Antibody Fv design against a Campylobacterota YlxR domain protein

The target is a YlxR domain-containing protein from Campylobacterota, possibly a single domain of it. The site combines helices, loops and short stretches of strand, with exposed hydrophobic side chains among polar and charged ones. All structures and binding outcomes here are computed predictions, and none comes from an assay.

Target sequence: MAKIINKPTRMCVVCRERSNQLSLLRLQCREGVLESHCGVGRSFYLCFNCIEHKKTPGLLARQCKSNALEMLKNRLKEIVVNDG

Starting Fv: VH: QVQLVQSGAEVKKPGASVKVSCKASGYTSRSYDISWVRQAPGQGIEWMGWIIPKLGMINYAQKVQGRVTMTTDRSTSTAYMDLRSLRSDDTAVYYCARRNLLSSSSSGGDPNKIVWGQGTTVTVSS VL: DVVMTQSPLSLPVTLGQPASISCRSSQSLLLLGDDTYLNWFQQRPGQSPRRLIYKGSNRASGVPDRFSGSGSGTDFTLKISRVEAEDVGFYYCMQDLKGTYTFGGGTKVEIK

Computed backbone of the complex, before any changes:
Amino acid sequence: MAKIINKPTRMCVVCRERSNQLSLLRLQCREGVLESHCGVGRSFYLCFNCIEHKKTPGLLARQCKSNALEMLKNRLKEIVVNDG
Amino acid sequence: QVQLVQSGAEVKKPGASVKVSCKASGYTSRSYDISWVRQAPGQGIEWMGWIIPKLGMINYAQKVQGRVTMTTDRSTSTAYMDLRSLRSDDTAVYYCARRNLLSSSSSGGDPNKIVWGQGTTVTVSS
Amino acid sequence: DVVMTQSPLSLPVTLGQPASISCRSSQSLLLLGDDTYLNWFQQRPGQSPRRLIYKGSNRASGVPDRFSGSGSGTDFTLKISRVEAEDVGFYYCMQDLKGTYTFGGGTKVEIK
């Protein structure tokens, strides 16, 4: 159970809107691969509405320093759905 | 097909708490959101918050921030809305609503279809 | 906060005739110049709400084609091409752009 009232405001890297940290998806890149944040390392944030936006893969590519747009798009979808 | 069944009506005194349950039955996806709204007698719909349990995401309406906690129990497929420090203006019908996030990877799901519970009347009176 | 203003508050209609409901937002509901985050809900007497329209103009599953949504930026319209008796009830617009949701005040549709 998360304590939303004790969390700072963060910015979505895609639309740049600010929101409570718990209202955002917390992600990281490790060696060019998009991952859910595991509690260690630099993180960035994505609002729910931007998860499926057509401009999102390009901005993830910039964030992850990767040109593999389709792989990043598919990895994000896996993180959200967890198809296993 | 998913159905949402909410807990029964409650009568509470000011200062008390109420915990409304919202149980999903039928096929359920692992990736969904739960929203809670309420409707005071003769009034419009007011959003209270949403939760996306799998992703650890949550947002509460400013008016109820600090008094509300939204949780889920995966073993029972039940969502809960706990509202504390009740006041008479918390008297309303409370609804849960559920939507799959990205169900294109699962058969038959429409990610834009919202399923609603039947509503739970909470009356706060002295 | 985004403020949603509906008009009219009450809309008496004649069966078989068109009806139109307006909604105005205090801020643009476009995300990155593209997707519109405006929804329309119907609430029949004694029932839970039901989504009719999402993303400005898309009909939700199972919603009759007599319902249509249109509009841009801050001004939106729900149209019912031919009102039926089952369309009686309240209609609400709602924005879900900023992760906080805001409903309009509602429009009561009733038969003359």
């Amino acid at each position: 159970m998360a304590k939303i009232i004790n969390k700072p405001t963060r910015m979505c890297v895609v639309c740049r809107e600010r929101s409570n940290q718990l209202s955002l998806l917390r992600l990281q890149c490790r060696e060019g691969v998009l991952e859910s944040h595991c509690g260690v390392g630099r993180s960035f944030y994505l609002c729910f509405n931007c998860i499926e936006h057509k401009k999102t893969p390009g901005l993830l590519a910039r964030q992850c320093k990767s040109n593999a747009l389709e792989m990043l798009k598919n990895r994000l979808k896996e993180i959200v759905v967890n198809d296993g | 097909q998913v159905q949402l069944v909410q807990s029964g009506a409650e009568v509470k005194k000011p200062g008390a708490s109420v915990k409304v349950s919202c149980k999903a039955s039928g096929y359920t996806s692992r990736s969904y959101d739960i929203s809670w709204v309420r409707q005071a007698p003769g009034q419009g719909i007011e959003w209270m918050g949403w939760i996306i349990p799998k992703l650890g995401m949550i947002n509460y309406a400013q008016k109820v921030q600090g008094r509300v906690t939204m949780t889920t129990d995966r073993s029972t497929s039940t969502a809960y809305m706990d509202l504390r420090s009740l006041r008479s203006d918390d008297t309303a019908v409370y609804y849960c609503a559920r939507r799959n996030l990205l169900s294109s990877s699962s058969s038959g799901g429409d990610p834009n279809k919202i399923v609603w519970g039947q509503g739970t009347t909470v009356t706060v009176s002295s | 906060d985004v403020v949603m203003t509906q008009s009219p508050l009450s809309l008496p209609v004649t069966l078989g005739q068109p009806a139109s409901i307006s909604c105005r937002s205090s801020q643009s509901l476009l995300l990155l110049g593209d997707d519109t985050y405006l929804n329309w809900f119907q609430q029949r007497p004694g029932q839970s709400p039901r989504r009719l329209i999402y993303k400005g103009s898309n009909r939700a599953s199972g919603v009759p084609d007599r319902f249509s949504g249109s509009g841009s930026g801050t001004d939106f319209t729900l149209k019912i091409s031919r009102v039926e008796a089952e369309d009686v009830g309240f209609y609400y617009c709602m924005q879900d752009l900023k992760g906080t949701y805001t409903f309009g005040g509602g429009t009561k549709v009733e038969i003359k």

Binder residues are marked VH or VL, and unmarked residues belong to the target. Numbering is sequential along each chain. Each mutant is made from, and compared with, the parent sequence, the best design up to that point.

1. VH I58E + VH S105N. VH I58 in CDR-H2 packs on L22 and forms backbone hydrogen bonds with L22 and S23; VH S105 in CDR-H3 grazes V81. With these mutations, predicted binding comes out about equal to the parent's, and the parent stays. The contacts persist, probably because glutamate can make the same backbone bonds and VH N105 remains peripheral.

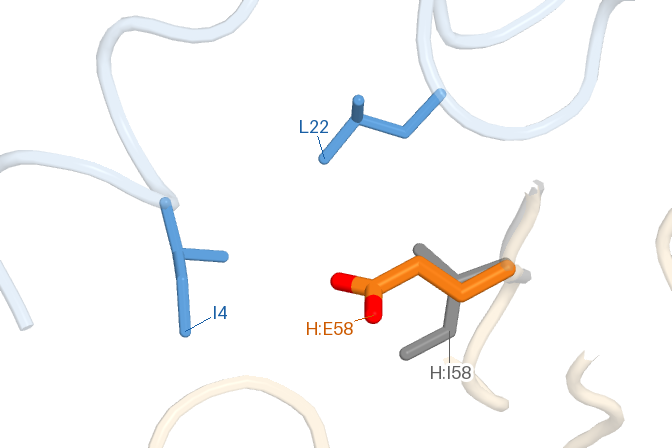
VH I58E beside target I4 and L22, with the old side chain gray, the new one orange and target residues blue. In every panel, a dashed line is a polar contact in that particular model; the description keeps to bonds found in a majority of the models.

2. VH I58V + VH S105F + VL L32I. The same VH positions change, along with CDR-L1's VL L32, which rests against C15, H53 and K55. In summary, the prediction is a large setback. The mutant has no reliable modelled pose, so contacts cannot identify the cause.

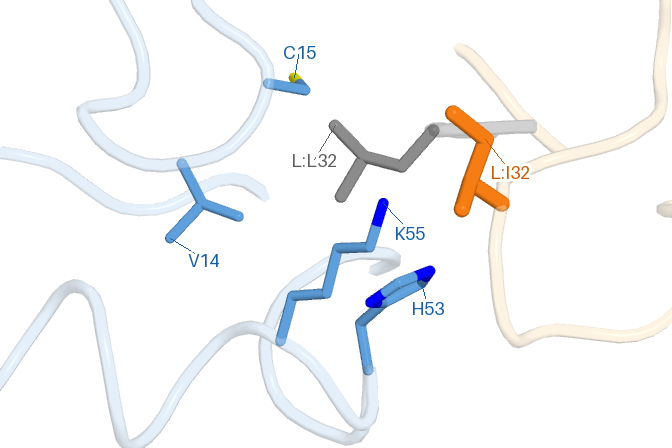
VL L32I overlaid on the parent's pose, near target V14, C15, H53 and K55.

3. VH N59G + VH L102Y + VL D34N. VH N59 touches S23, and VH L102 lies against E52, K77, V80 and V81. VL D34 hydrogen-bonds to H53 and salt-bridges to K54. Evaluated computationally, these mutations hurt binding. The placement is uncertain; lost charge pairing or crowding by tyrosine could contribute.

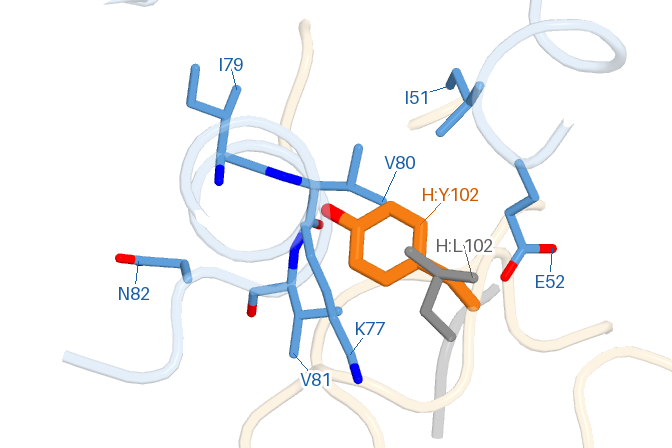
VH L102Y overlaid on the parent's pose, near target E52, K77, V80 and V81.

4. VH L101M + VH S103P. In CDR-H3, VH L101 packs on F48 and V80, while VH S103 has no consistent contact. Predicted binding comes out stronger, and this mutant becomes the parent sequence. VH M101 additionally reaches I51, VH P103 brushes E52, and VH R99 gains a salt bridge to E52. Flexible methionine may fit the hydrophobic patch better while proline stiffens the loop, but their effects are not separated.

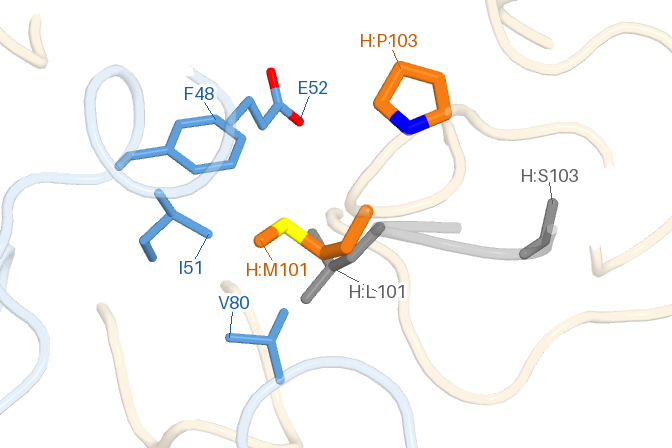
VH L101M + VH S103P with target F48, I51, E52 and V80.

5. VH L55I + VL L32V + VL Y37L. VH L55 contacts L25 and V80, VL L32 lies along V14, C15, H53 and K55, and VL Y37 touches N49. The computed result is a large setback. No dependable pose emerges. All the replacements are hydrophobic, so shape may matter more here than hydrophobicity alone.

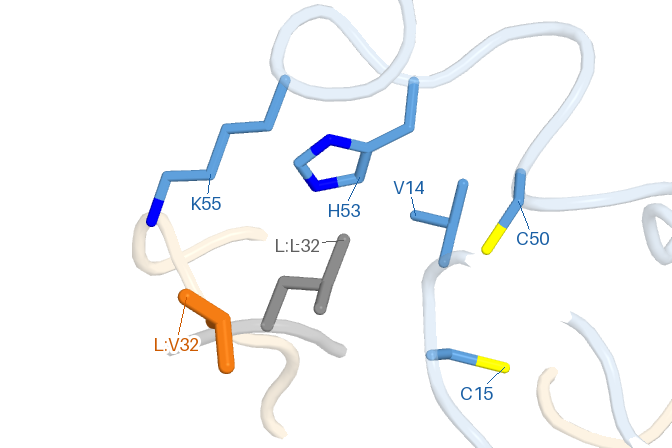
VL L32V overlaid on the parent's pose, near target V14, C15, H53 and K55.

6. VH S105Y + VL Y101H. VH S105 now lacks a stable contact, and VL Y101 in CDR-L3 skims F48. Modelling indicates that the pair helps binding, and both are carried forward. VH Y105 packs on K77 and V81, and both its backbone and VH S104 hydrogen-bond to E52. VL H101 has no lasting contact, and the VH R99 salt bridge disappears. Closer CDR-H3 engagement is a plausible, though unisolated, cause.

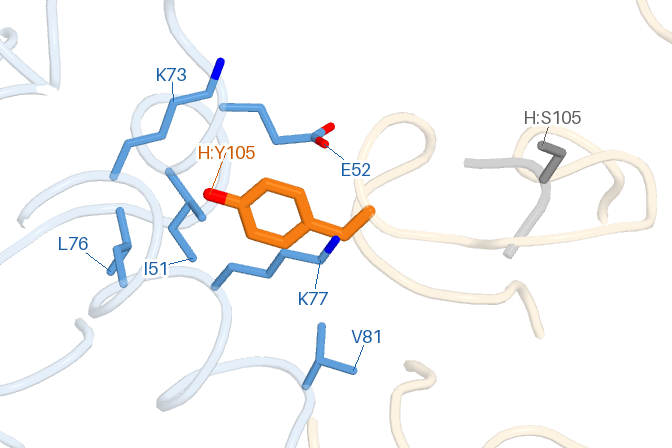
VH S105Y with the parent overlaid on the new pose, near target E52, K77 and V81.

7. VH I52V + VH S104Y + VH Y105G. VH I52 touches F48, VH S104 bonds to E52, and VH Y105 contacts E52, K77 and V81. With these mutations, predicted binding is stronger, giving a new parent sequence. VH Y104 packs on P57 and K73 and pairs backbone to backbone with I51, as VH G105 does with E52. VH V52 keeps F48, which VH D33 and VH W50 now also touch, while VH L102 loses packing. Glycine may let the loop settle with its aromatic ring in a new place.

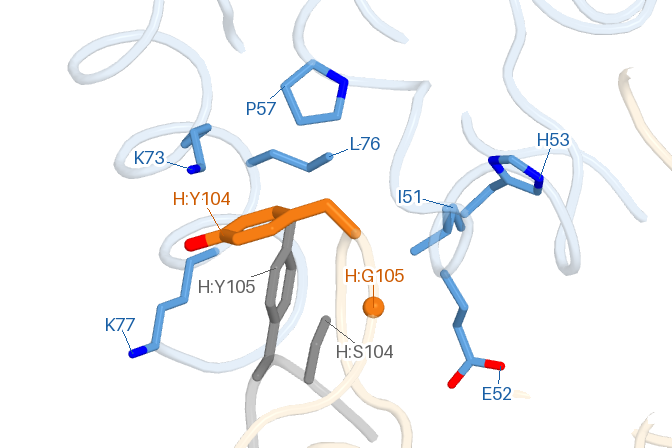
VH S104Y + VH Y105G with the parent overlaid on the new pose, near target I51, E52, P57 and K73.

8. VH Y104S + VL Y37F. VH Y104 holds I51, P57 and K73, and VL Y37 rests on N49. The predicted outcome is a large setback. VH S104 merely grazes V81, and VH K54 loses V80 and V81. Since VL F37 still packs on N49, the missing VH ring is the likelier cause.

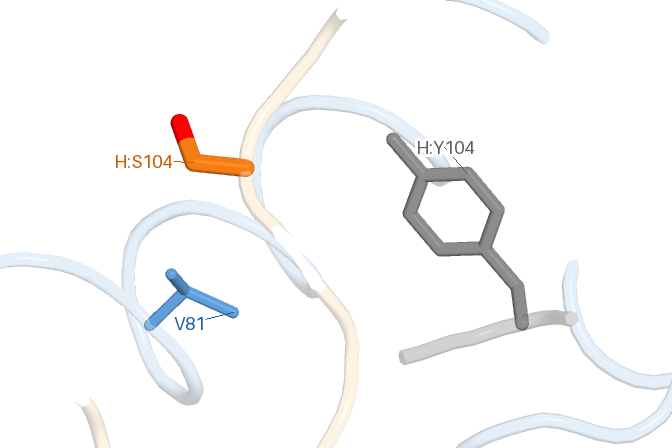
VH Y104S with the parent overlaid on the new pose, near target V81.

9. VH M57L + VH P103H. VH M57 spans S23, L24, L25, F48 and I51; VH P103 now sits against K77, V80 and V81. In the computed evaluation, the pair hurts binding. VH L57 retains only S23 and L24, and VH H103 just brushes E52. Both give up hydrophobic packing, which probably explains the decline.

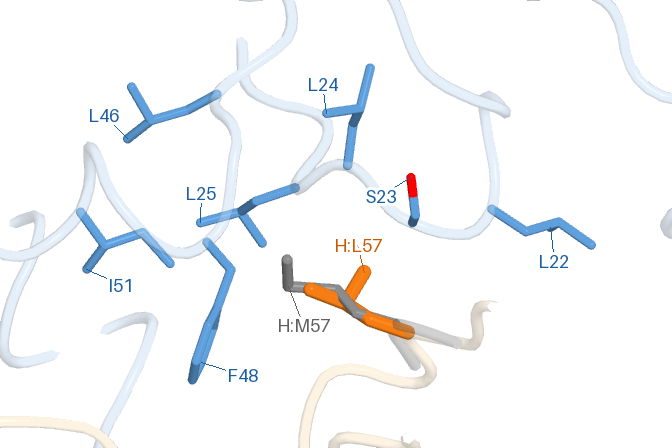
VH M57L with target S23, L24, L25, F48 and I51.

10. VH K54Y + VL L31N. VH K54 runs along V80, V81 and N82, hydrogen-bonds to the N82 backbone and salt-bridges to D83. VL L31 covers C15, N49, C50 and H53. Predicted binding comes out far weaker. VH Y54 still contacts V80 and N82, but neither it nor VH R30 pairs with D83. VL N31 makes just a backbone bond to H53. Lost charge pairing and lost nonpolar cover may both count.

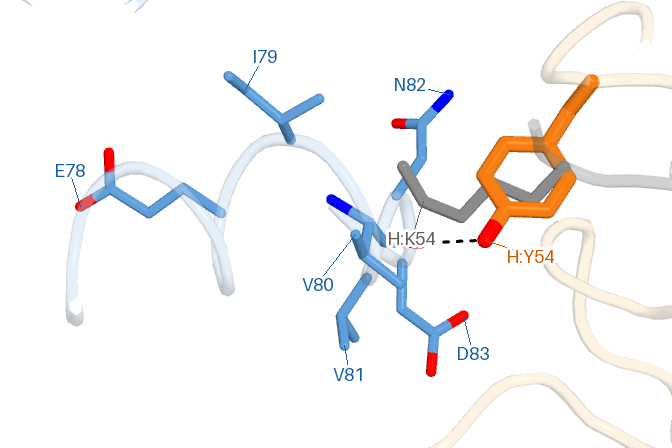
VH K54Y with target V80, V81, N82 and D83.

11. VH S31F + VH W50M + VL L31Q. VH S31 in CDR-H1 bonds to the V80 backbone and touches V81, VH W50 packs on S23 and F48, and VL L31 covers the patch around C15. The prediction amounts to a large setback. VH F31 packs on V80 and V81 without the bond, VH M50 keeps only F48, and VL Q31 only H53. A polar VL 31 again seems a poor fit, though it never changes alone.

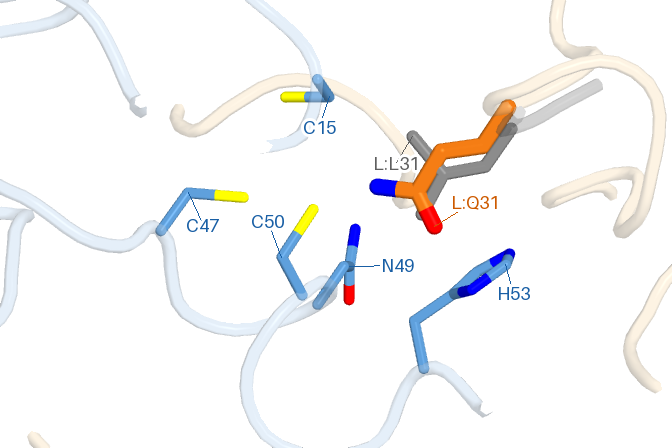
VL L31Q with target C15, N49, C50 and H53.

12. VL L32I + VL L97Y. VL L32 packs on V14, C15, H53 and K55, with a backbone bond to K55; VL L97 hardly reaches N49. As modelled, the pair neither helps nor hurts binding, and the parent stays. VL I32 keeps only C15 and H53, while VL Y97 packs on and hydrogen-bonds to E17 and makes a backbone bond to N49. Gains may offset losses.

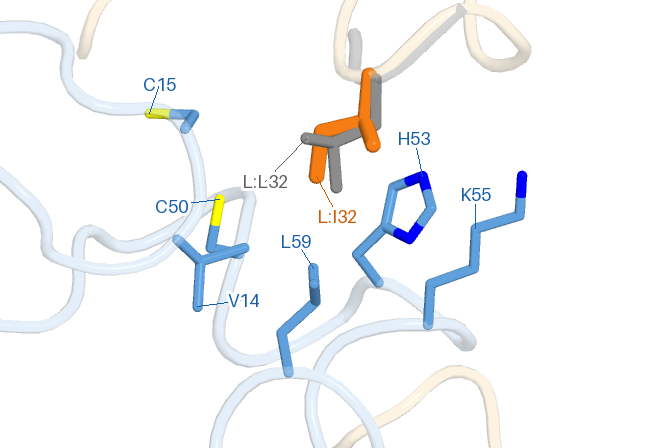
VL L32I with target V14, C15, H53 and K55.

13. VH R99E + VL D96H. VH R99 packs on F48 and again salt-bridges to E52; VL D96 bonds to N49 through its backbone. Predicted binding comes out about equal, so neither mutation is kept. VL H96 preserves the backbone bond, while VH E99 has no regular contact. The salt bridge therefore appears dispensable.

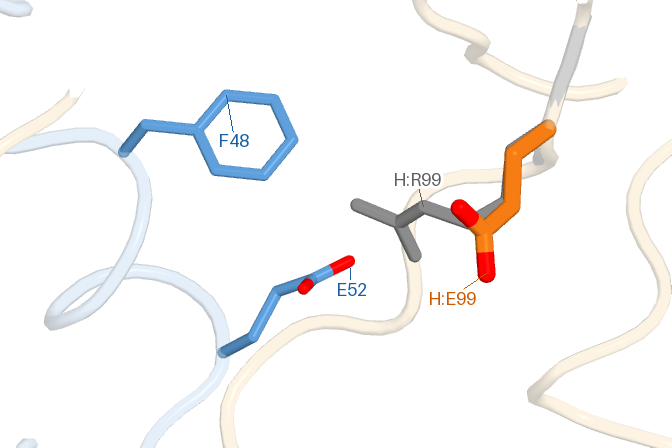
VH R99E with target F48 and E52.

14. VH M57Y + VH I58W. VH M57 bridges S23 to L25 with F48 and I51, and VH I58 pairs with the L22 and S23 backbone. The computed summary is a large setback. VH Y57 bonds to the L24 backbone but loses L25 and I51, and VH W58 loses the backbone pairing. Adjacent bulky rings probably disturb the fit of CDR-H2.

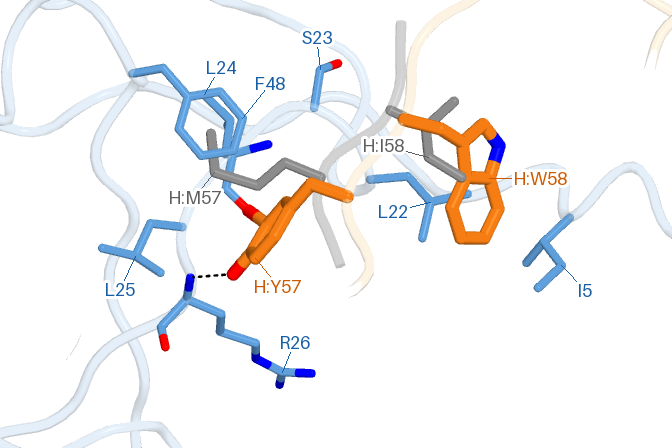
VH M57Y + VH I58W with target L22, S23, L24, L25 and F48.

15. VL L32N + VL D34K. VL L32 lies between V14, C15, H53 and K55, and VL D34 touches H53 and pairs with K54. These mutations are predicted to hurt binding greatly. The pose is unresolved, but asparagine removes nonpolar surface and the new lysine could repel K54.

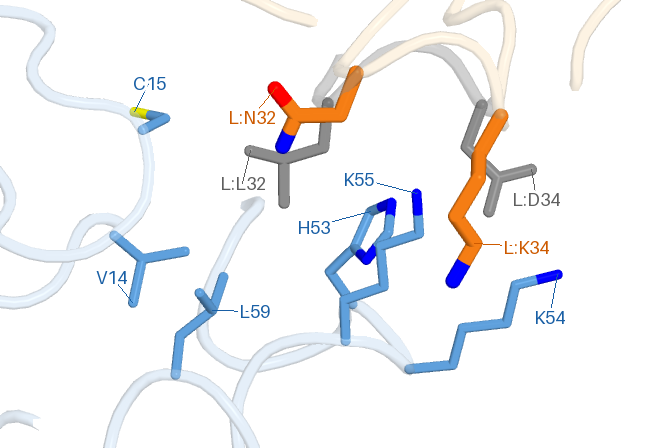
VL L32N + VL D34K overlaid on the parent's pose, near target C15, H53, K54 and K55.

16. VH R30L + VH Y104K. VH R30 salt-bridges to D83, and VH Y104 engages I51, P57 and K73. Predicted binding comes out far weaker. The pose shifts, and neither new residue holds a contact. Losing the ring may again matter, alongside the lost salt bridge.

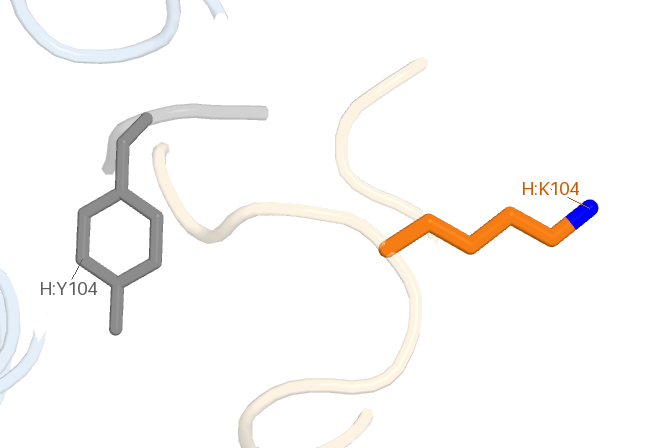
VH Y104K with the parent overlaid on the new pose, with no target residue close enough to draw.

The best design is mutant 7, with a confidently modelled interface and predicted binding far stronger than the starting Fv's. It carries VH I52V + VH L101M + VH S103P + VH S104Y + VH S105G + VL Y101H.

Final Fv: VH: QVQLVQSGAEVKKPGASVKVSCKASGYTSRSYDISWVRQAPGQGIEWMGWIVPKLGMINYAQKVQGRVTMTTDRSTSTAYMDLRSLRSDDTAVYYCARRNMLPYGSSGGDPNKIVWGQGTTVTVSS VL: DVVMTQSPLSLPVTLGQPASISCRSSQSLLLLGDDTYLNWFQQRPGQSPRRLIYKGSNRASGVPDRFSGSGSGTDFTLKISRVEAEDVGFYYCMQDLKGTHTFGGGTKVEIK

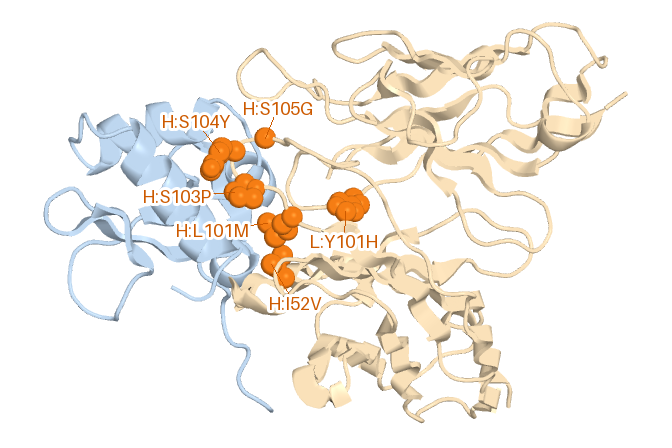
The final complex, with the target pale blue, the binder pale orange and side chains that differ from the start as orange spheres.

The predictions favor well-fitted hydrophobic cover of F48, I51, L25, V80 and V81, supplied by VH W50, VH L55, VH M57, VH M101 and VH P103. They favor tyrosine at VH 104 against P57 and K73, followed by glycine, with backbone bonds to I51 and E52. VH 58 should keep its backbone pairing with L22 and S23, and VL 31 and VL 32 suit aliphatic side chains near C15 and H53. At the edges, they favor positive VH R30 and VH K54 facing D83, and negative VL D34 facing K54.

Designs fare worse in prediction with polar residues at VL 31 or VL 32, paired rings at VH 57 and VH 58, serine or lysine replacing VH Y104, or loss of those edge charges. Every mutant combines mutations, so these single-position preferences remain inferences.